# Mutating a helical minibinder against a Yersinia phage tail assembly protein

A glycine, with no side chain of its own, sat among the valines and alanines of a helix on the target, a phage tail assembly protein from Yersinia. That helix and a neighbouring polar loop formed the site for an 82-residue minibinder. All structures and effects on binding described here were computed by a model, not measured.

Target sequence: MTKENENIVTLESPVKRGGQEVASITLIKPNAGTLRGVSLAAVANSEVDALIKVLPRMTYPSLTEQEVAALELPDLVALAGKVVGFLSPNSVQ

Starting binder: SFLEEVEEIEIKVRRLLRIVDDPEIRFHLEKLLREVIELKDFIKEKGDNMSEEEEKAVRKALIYHNVAANILKQYWERKQNQ

Predicted starting complex, target first:
């Protein structure tokens, strides 16, 4: 069907922004600027400090570092899985 | 192979469960272990009969489970190093 559905994560614990909730996060394919100041190996190994820095650059709506740090573990894992998936040599279509 | 990959993740998770004593992290590791075992059983059941869509789903699940194991390990390590 559409490629956007494969890059969308529905958070189990939506991020609260005042009276609103953000539950649907689209992951944006990274480029060299996305990884600036962050080790590619650290991202590939799912190092939490690296994820806190890259996810704000790879999410729409853009998450803050504080919001990433506060994610429930299942949600962080889901987002990190998408990030690592973009780095996978097995990615076809 | 898919079986080798899922078995490596299973070993990693079981090893973590032997050393991690934090109840919250253990809860997530036990949940992860169940999911990894379910994936392993699916791989064994399908053998050579996986469709292209099933292979794609298995690859995504392997990435997800390995990422989960790595993150839980790091959360444990951070609590040790406060």

The binder faced the site mainly with its third helix. Its V67 lay over the glycine, target G81, while its I63, Y64, A68, I71 and Y75 covered nonpolar residues nearby. Binder Q74 hydrogen-bonded to the target backbone, binder K60 formed a salt bridge with target E6, and H28, on the binder's second helix, touched target P74.

Each design was made from the best so far, called the reference, which was initially the starting binder. Mutations always refer to the binder.

## Design 1: Y64->V + V67->Y

Y64->V + V67->Y was expected to lower affinity for the target sharply. Binder Y64 had rested against target V77 and A78, and binder V67 against target V77, A80, G81 and V84. The variant could not be placed with confidence. Tyrosine may have been too large over the glycine, though either mutation could have contributed.

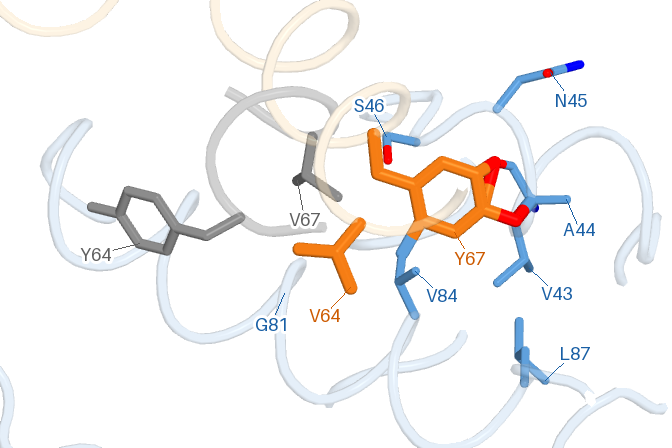
Y64->V + V67->Y near target S46, G81 and V84, with old side chains in gray, new ones in orange and target residues in blue. Throughout, dashed lines are the polar contacts of just the one model drawn; the text follows the consensus of the predictions, so the two can differ.

## Design 2: R78->A

Per the model, R78->A probably did not alter affinity. Binder R78 had only grazed target V48 and D49, and alanine made no lasting contact. Binder A68 also lost its contact with target V77. The arginine seemed dispensable in this setting, but without a gain the mutation was not kept.

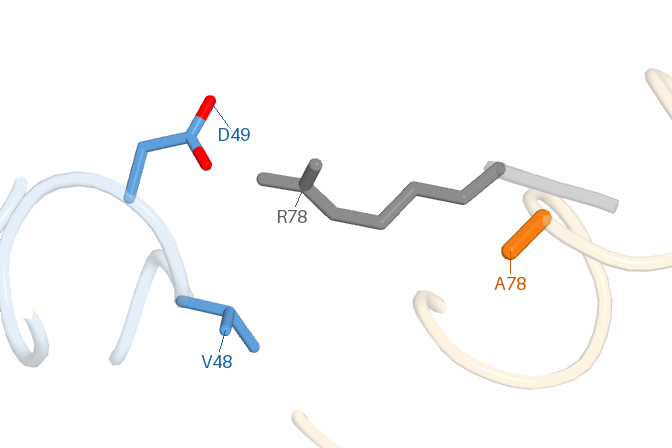
R78->A beside target V48 and D49.

## Design 3: R59->H + I63->H

As a variant of the reference, R59->H + I63->H was predicted to be a much weaker binder. Binder R59 had merely brushed target N90, whereas binder I63 had leaned on target V84. No reliable complex emerged. Replacing a nonpolar contact with a polar ring was the likelier cause, although I63->H was never tried alone.

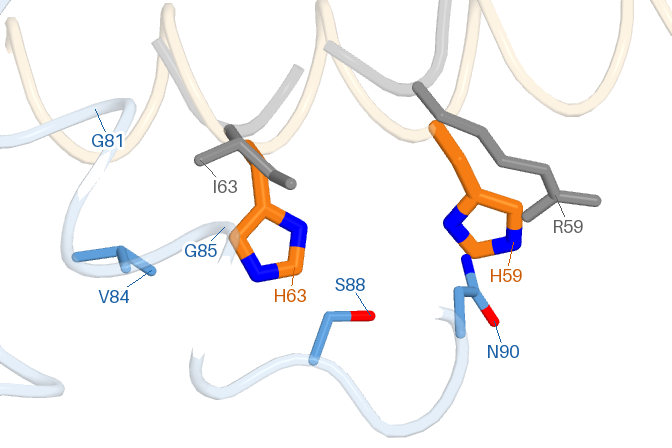
R59->H + I63->H near target V84, G85, S88 and N90.

## Design 4: K31->A + Y64->T

K31->A + Y64->T came out weaker than the reference in the prediction. Position 31 made no steady contact either way. Threonine only skimmed target V77, where tyrosine had covered V77 and A78. Binder V67 also lost target G81, and binder K60 left its salt bridge with target E6 to lie near the like-charged target K82. Shortening residue 64 may thus have unsettled its neighbours, though the pair was not separated.

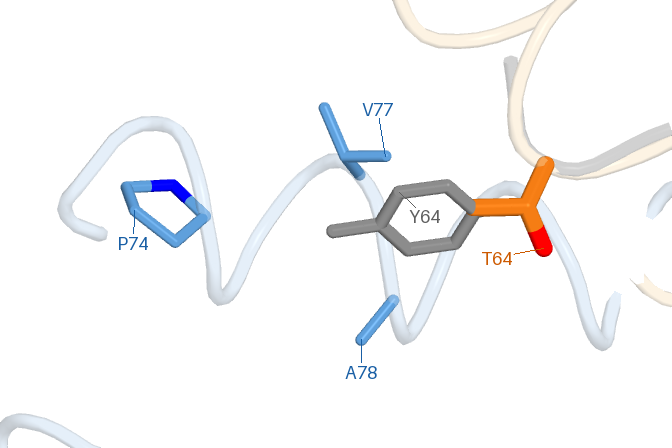
Y64->T beside target P74, V77 and A78.

## Design 5: I71->M

I71->M was expected to lower affinity. The isoleucine had nestled against target S46, L76 and V77, and with methionine the binder's placement became uncertain. Both residues are hydrophobic, so shape probably mattered: a compact, branched side chain may have fitted better than a long, flexible one.

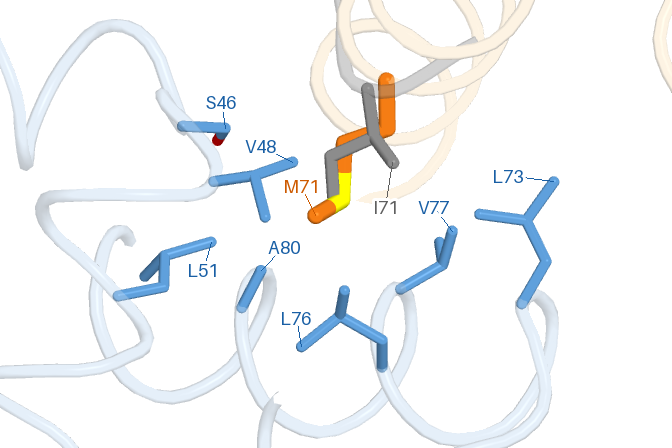
I71->M among target S46, L76, V77 and A80.

## Design 6: V67->N + R78->E

According to the model, V67->N + R78->E probably lowered affinity greatly. The variant had no dependable pose to inspect. Asparagine would have brought an amide onto the largely nonpolar patch around target G81, where it could shed water without finding hydrogen-bond partners. Glutamate might also have repelled target D49, which the arginine had just reached.

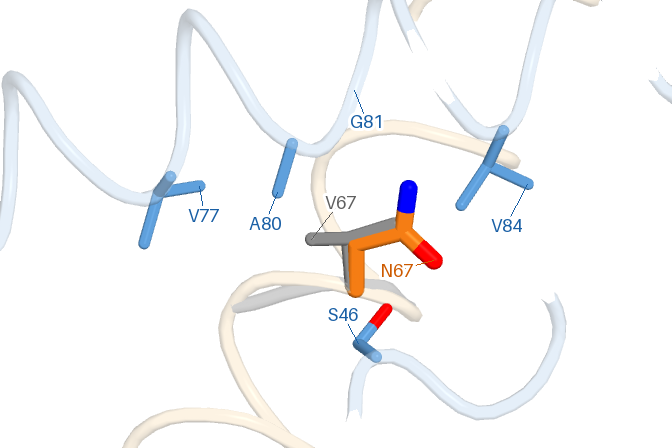
V67->N, with the variant laid onto the earlier design's pose, near target V77, A80, G81 and V84.

## Design 7: Y64->F + V67->Y

Y64->F + V67->Y was modelled as a far weaker binder than the reference. The old packing along the target helix, from V77 to V84, gave way to an uncertain arrangement. Keeping an aromatic ring at position 64 did not avert the kind of loss seen in design 1, which cast suspicion on the shared V67->Y without isolating it.

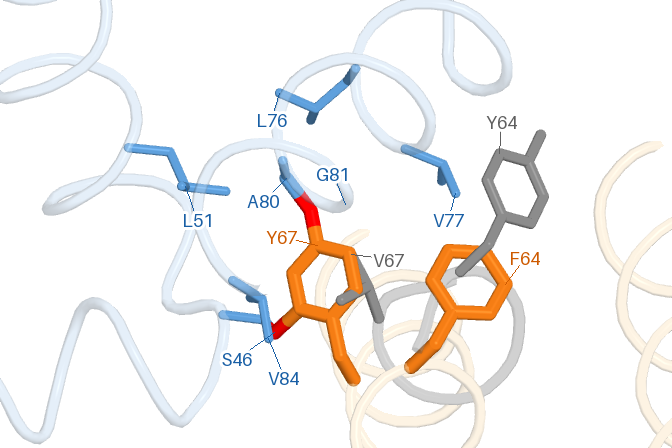
Y64->F + V67->Y near target V77, A80, G81 and V84.

## Design 8: V67->T + R78->H

Against the reference, V67->T + R78->H was computed to be weaker. The model could not settle on a bound position. Threonine has nearly valine's shape but swaps a methyl for a hydroxyl, so polarity over target G81 was a plausible cause. Position 78 had tolerated alanine, although histidine there could still have played a part.

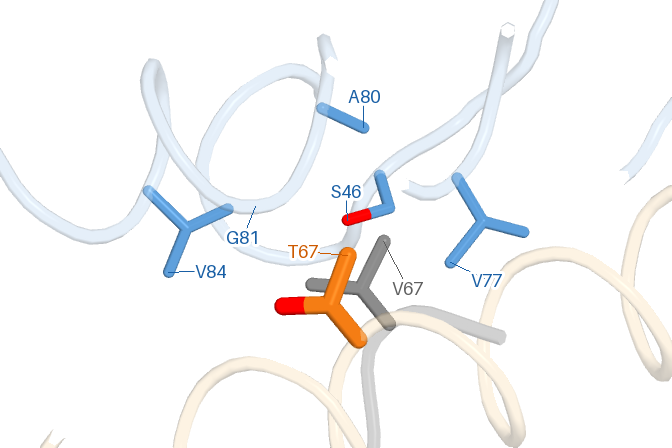
V67->T facing target V77, A80, G81 and V84.

## Design 9: V67->M

V67->M was expected to cut affinity severely. Valine's close fit against target V77, A80, G81 and V84 was replaced by no trustworthy pose. This single mutation showed that hydrophobicity alone was not enough. A glycine lets two helices approach closely, and a longer side chain may have pushed them apart.

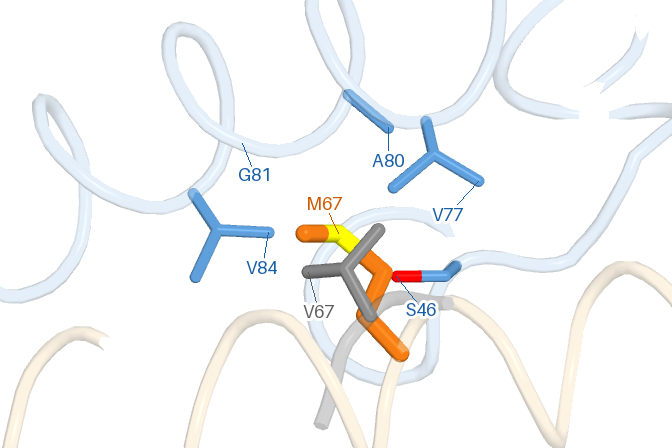
V67->M opposite target A80, G81 and V84.

## Design 10: Q74->R

Per the model, Q74->R probably lowered affinity by a large margin. The glutamine had hydrogen-bonded to the backbone of target N45, S46 and V48 while lying against E47 and V48. With arginine, the docking was unreliable. An amide both donates and accepts hydrogen bonds, whereas arginine's longer side chain only donates, so it probably could not match this backbone. The starting binder remained the reference.

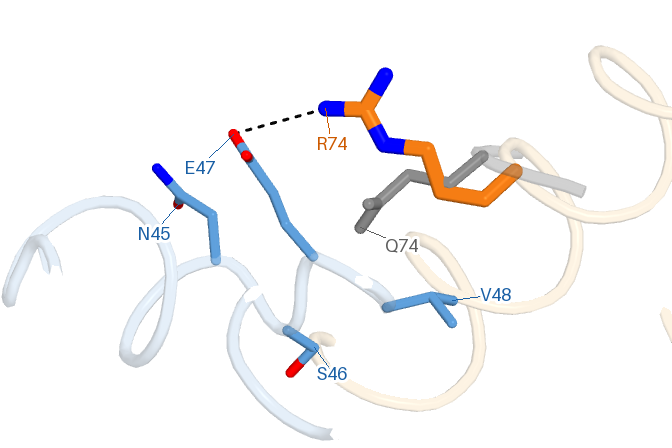
Q74->R beside target N45, S46, E47 and V48.

## Design 11: E5->Q + H28->Y

As a variant of the reference, E5->Q + H28->Y was predicted to be a stronger binder. Position 5 had no regular target partner before or after. Histidine at 28 had touched target P74, and tyrosine reached L73 as well. Aromatic rings stack well on proline, so the wider nonpolar contact offered a likely explanation, though neither mutation was tried alone. Both entered the new reference.

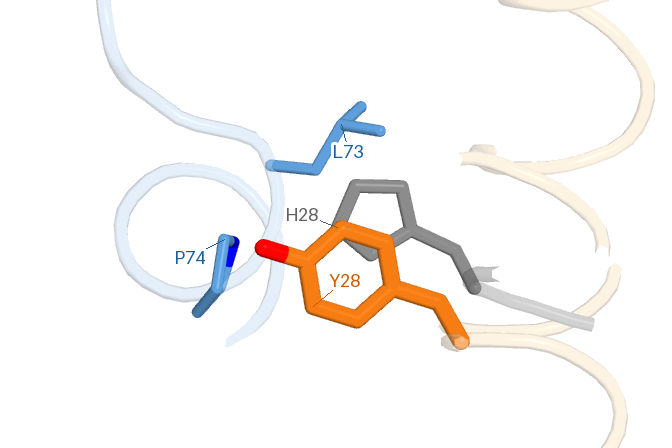
H28->Y beside target L73 and P74.

## Design 12: Q74->F

Q74->F was expected to reduce affinity. Phenylalanine still lay against target V48, but it gave up the contact with E47 and the hydrogen bonds to the backbone of S46 and V48. As with arginine, the loss suggested that this loop called for glutamine's particular hydrogen bonding. Glutamine stayed.

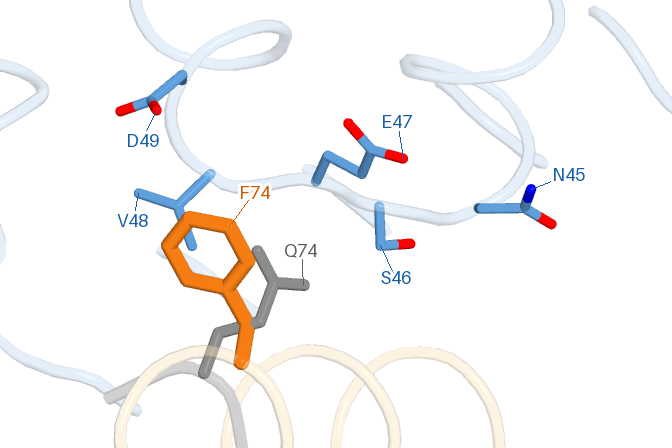
Q74->F near target S46, E47 and V48.

## Design 13: R59->T

In the model, R59->T probably left affinity unchanged. Neither side chain engaged the target consistently, and the mutation was not kept. This tolerance fitted the idea that I63->H had caused the loss in design 3, although threonine was an imperfect stand-in for histidine.

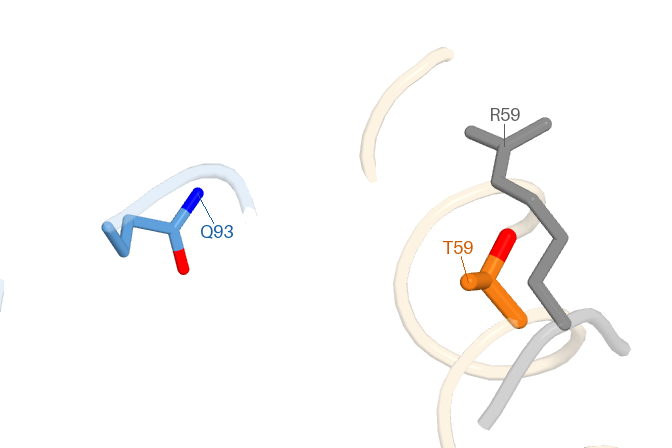
R59->T with target Q93.

## Design 14: W76->H

W76->H was predicted to make a stronger binder than the reference. Neither tryptophan nor histidine held a steady contact with the target, so the contacts did not explain the gain. The mutation was carried forward.

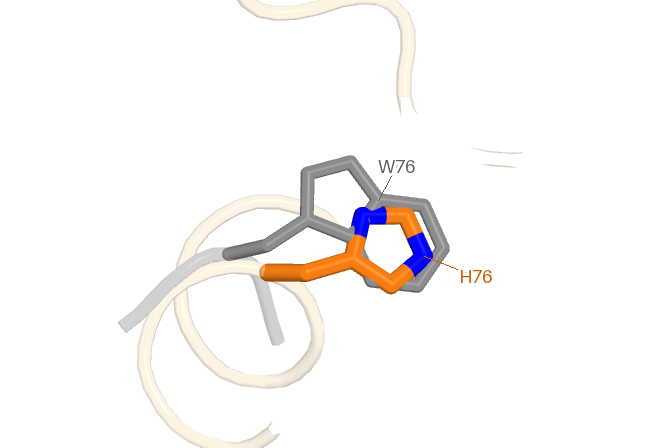
W76->H, with no target residue close enough to be drawn.

## Design 15: V67->A

Compared with the reference, V67->A was computed to be weaker. Valine had sat against target A80, G81 and V84, whereas alanine only grazed target S46 and A80. Alanine was apparently too small where methionine had seemed too long, and valine was retained.

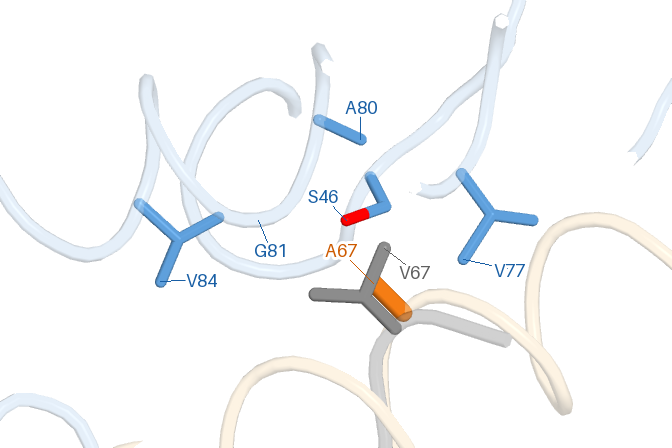
V67->A near target S46, A80, G81 and V84.

## Design 16: K56->L

K56->L was expected to leave affinity intact. Neither lysine nor leucine made a persistent target contact, which was consistent with the charge mattering little here. The reference did not change.

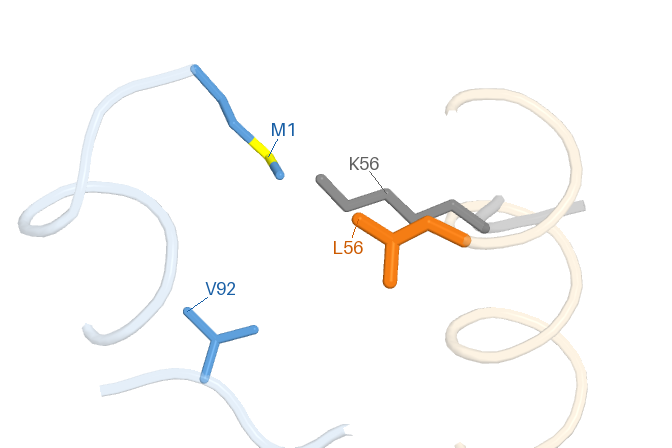
K56->L with target M1 and V92.

## Design 17: E4->M + K12->R

Per the model, E4->M + K12->R probably boosted affinity. Both positions lay on the binder's first helix, without stable target contacts before or after. The interface offered no explanation, and neither mutation could be credited alone. Both joined the reference.

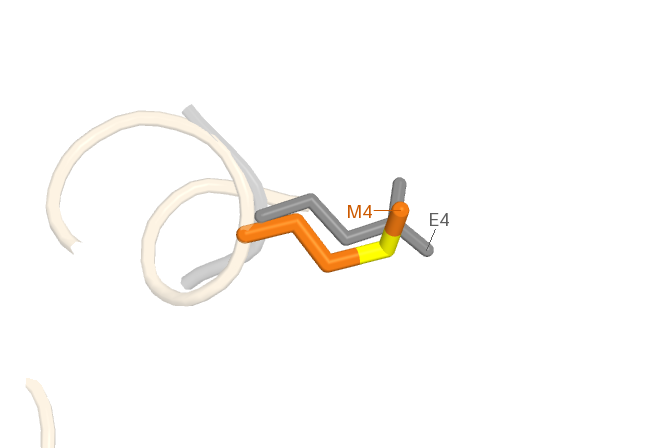
E4->M, with no target residue near enough to be shown.

## Design 18: Y75->A

As a variant of the reference, Y75->A was modelled as a stronger binder. Tyrosine had touched target V48, L73 and L76, while alanine kept only L73. A salt bridge between binder R78 and target D49, present in the reference, also disappeared. These losses did not account for a gain, though removing the bulky ring may have let the helix seat more comfortably. The mutation was kept.

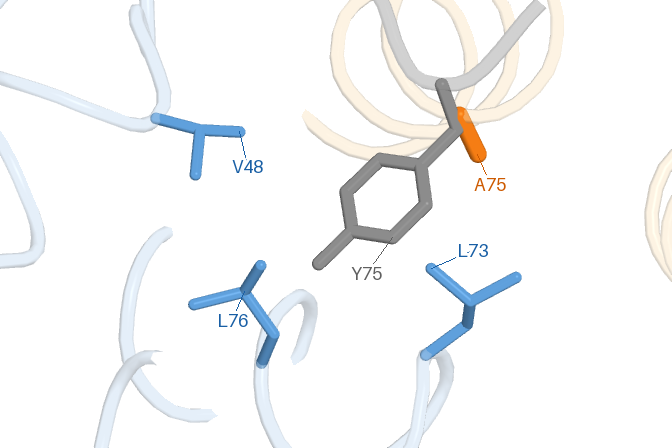
Y75->A beside target V48, L73 and L76.

## The final design

The best design overall was design 18, which carried E4->M + E5->Q + K12->R + H28->Y + Y75->A + W76->H. It was predicted to bind far more strongly than the starting binder, and its interface was modelled with confidence.

Final sequence: SFLMQVEEIEIRVRRLLRIVDDPEIRFYLEKLLREVIELKDFIKEKGDNMSEEEEKAVRKALIYHNVAANILKQAHERKQNQ

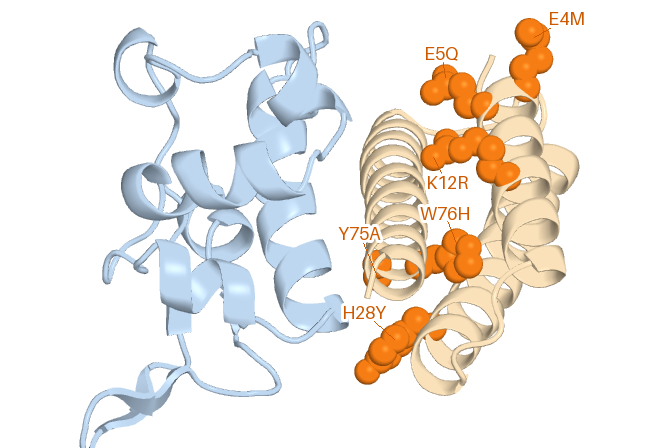
The final complex, with the target in pale blue, the binder in pale orange and side chains that differ from the start as orange spheres.

## What this target wanted from a binder

The predictions favored a closely fitted nonpolar face on the binder's third helix. At its centre, valine at 67 suited target A80, G81 and V84, and every design with a larger, smaller or more polar residue there fared worse. Isoleucine at 71 was preferred to methionine against target L76 and V77. Isoleucine at 63 on target V84 and tyrosine at 64 on target V77 also appeared useful, although that evidence came only from paired mutations.

Beside this face, the predictions favored glutamine at 74, bonded to the backbone of target S46 and V48. The final model also linked binder N70 to the backbone of target N45 and binder K60 to target E6, though neither position was mutated. Near target L73 and P74, the preferred binder had a small alanine at 75 and, less certainly, tyrosine at 28. Binder positions 56, 59 and 78 each tolerated a substitution, while the gains away from the interface remained unexplained. The changes the predictions most clearly disfavored were altering the size of residue 67, trading the branched residue at 71 for a flexible one, and replacing the amide at 74.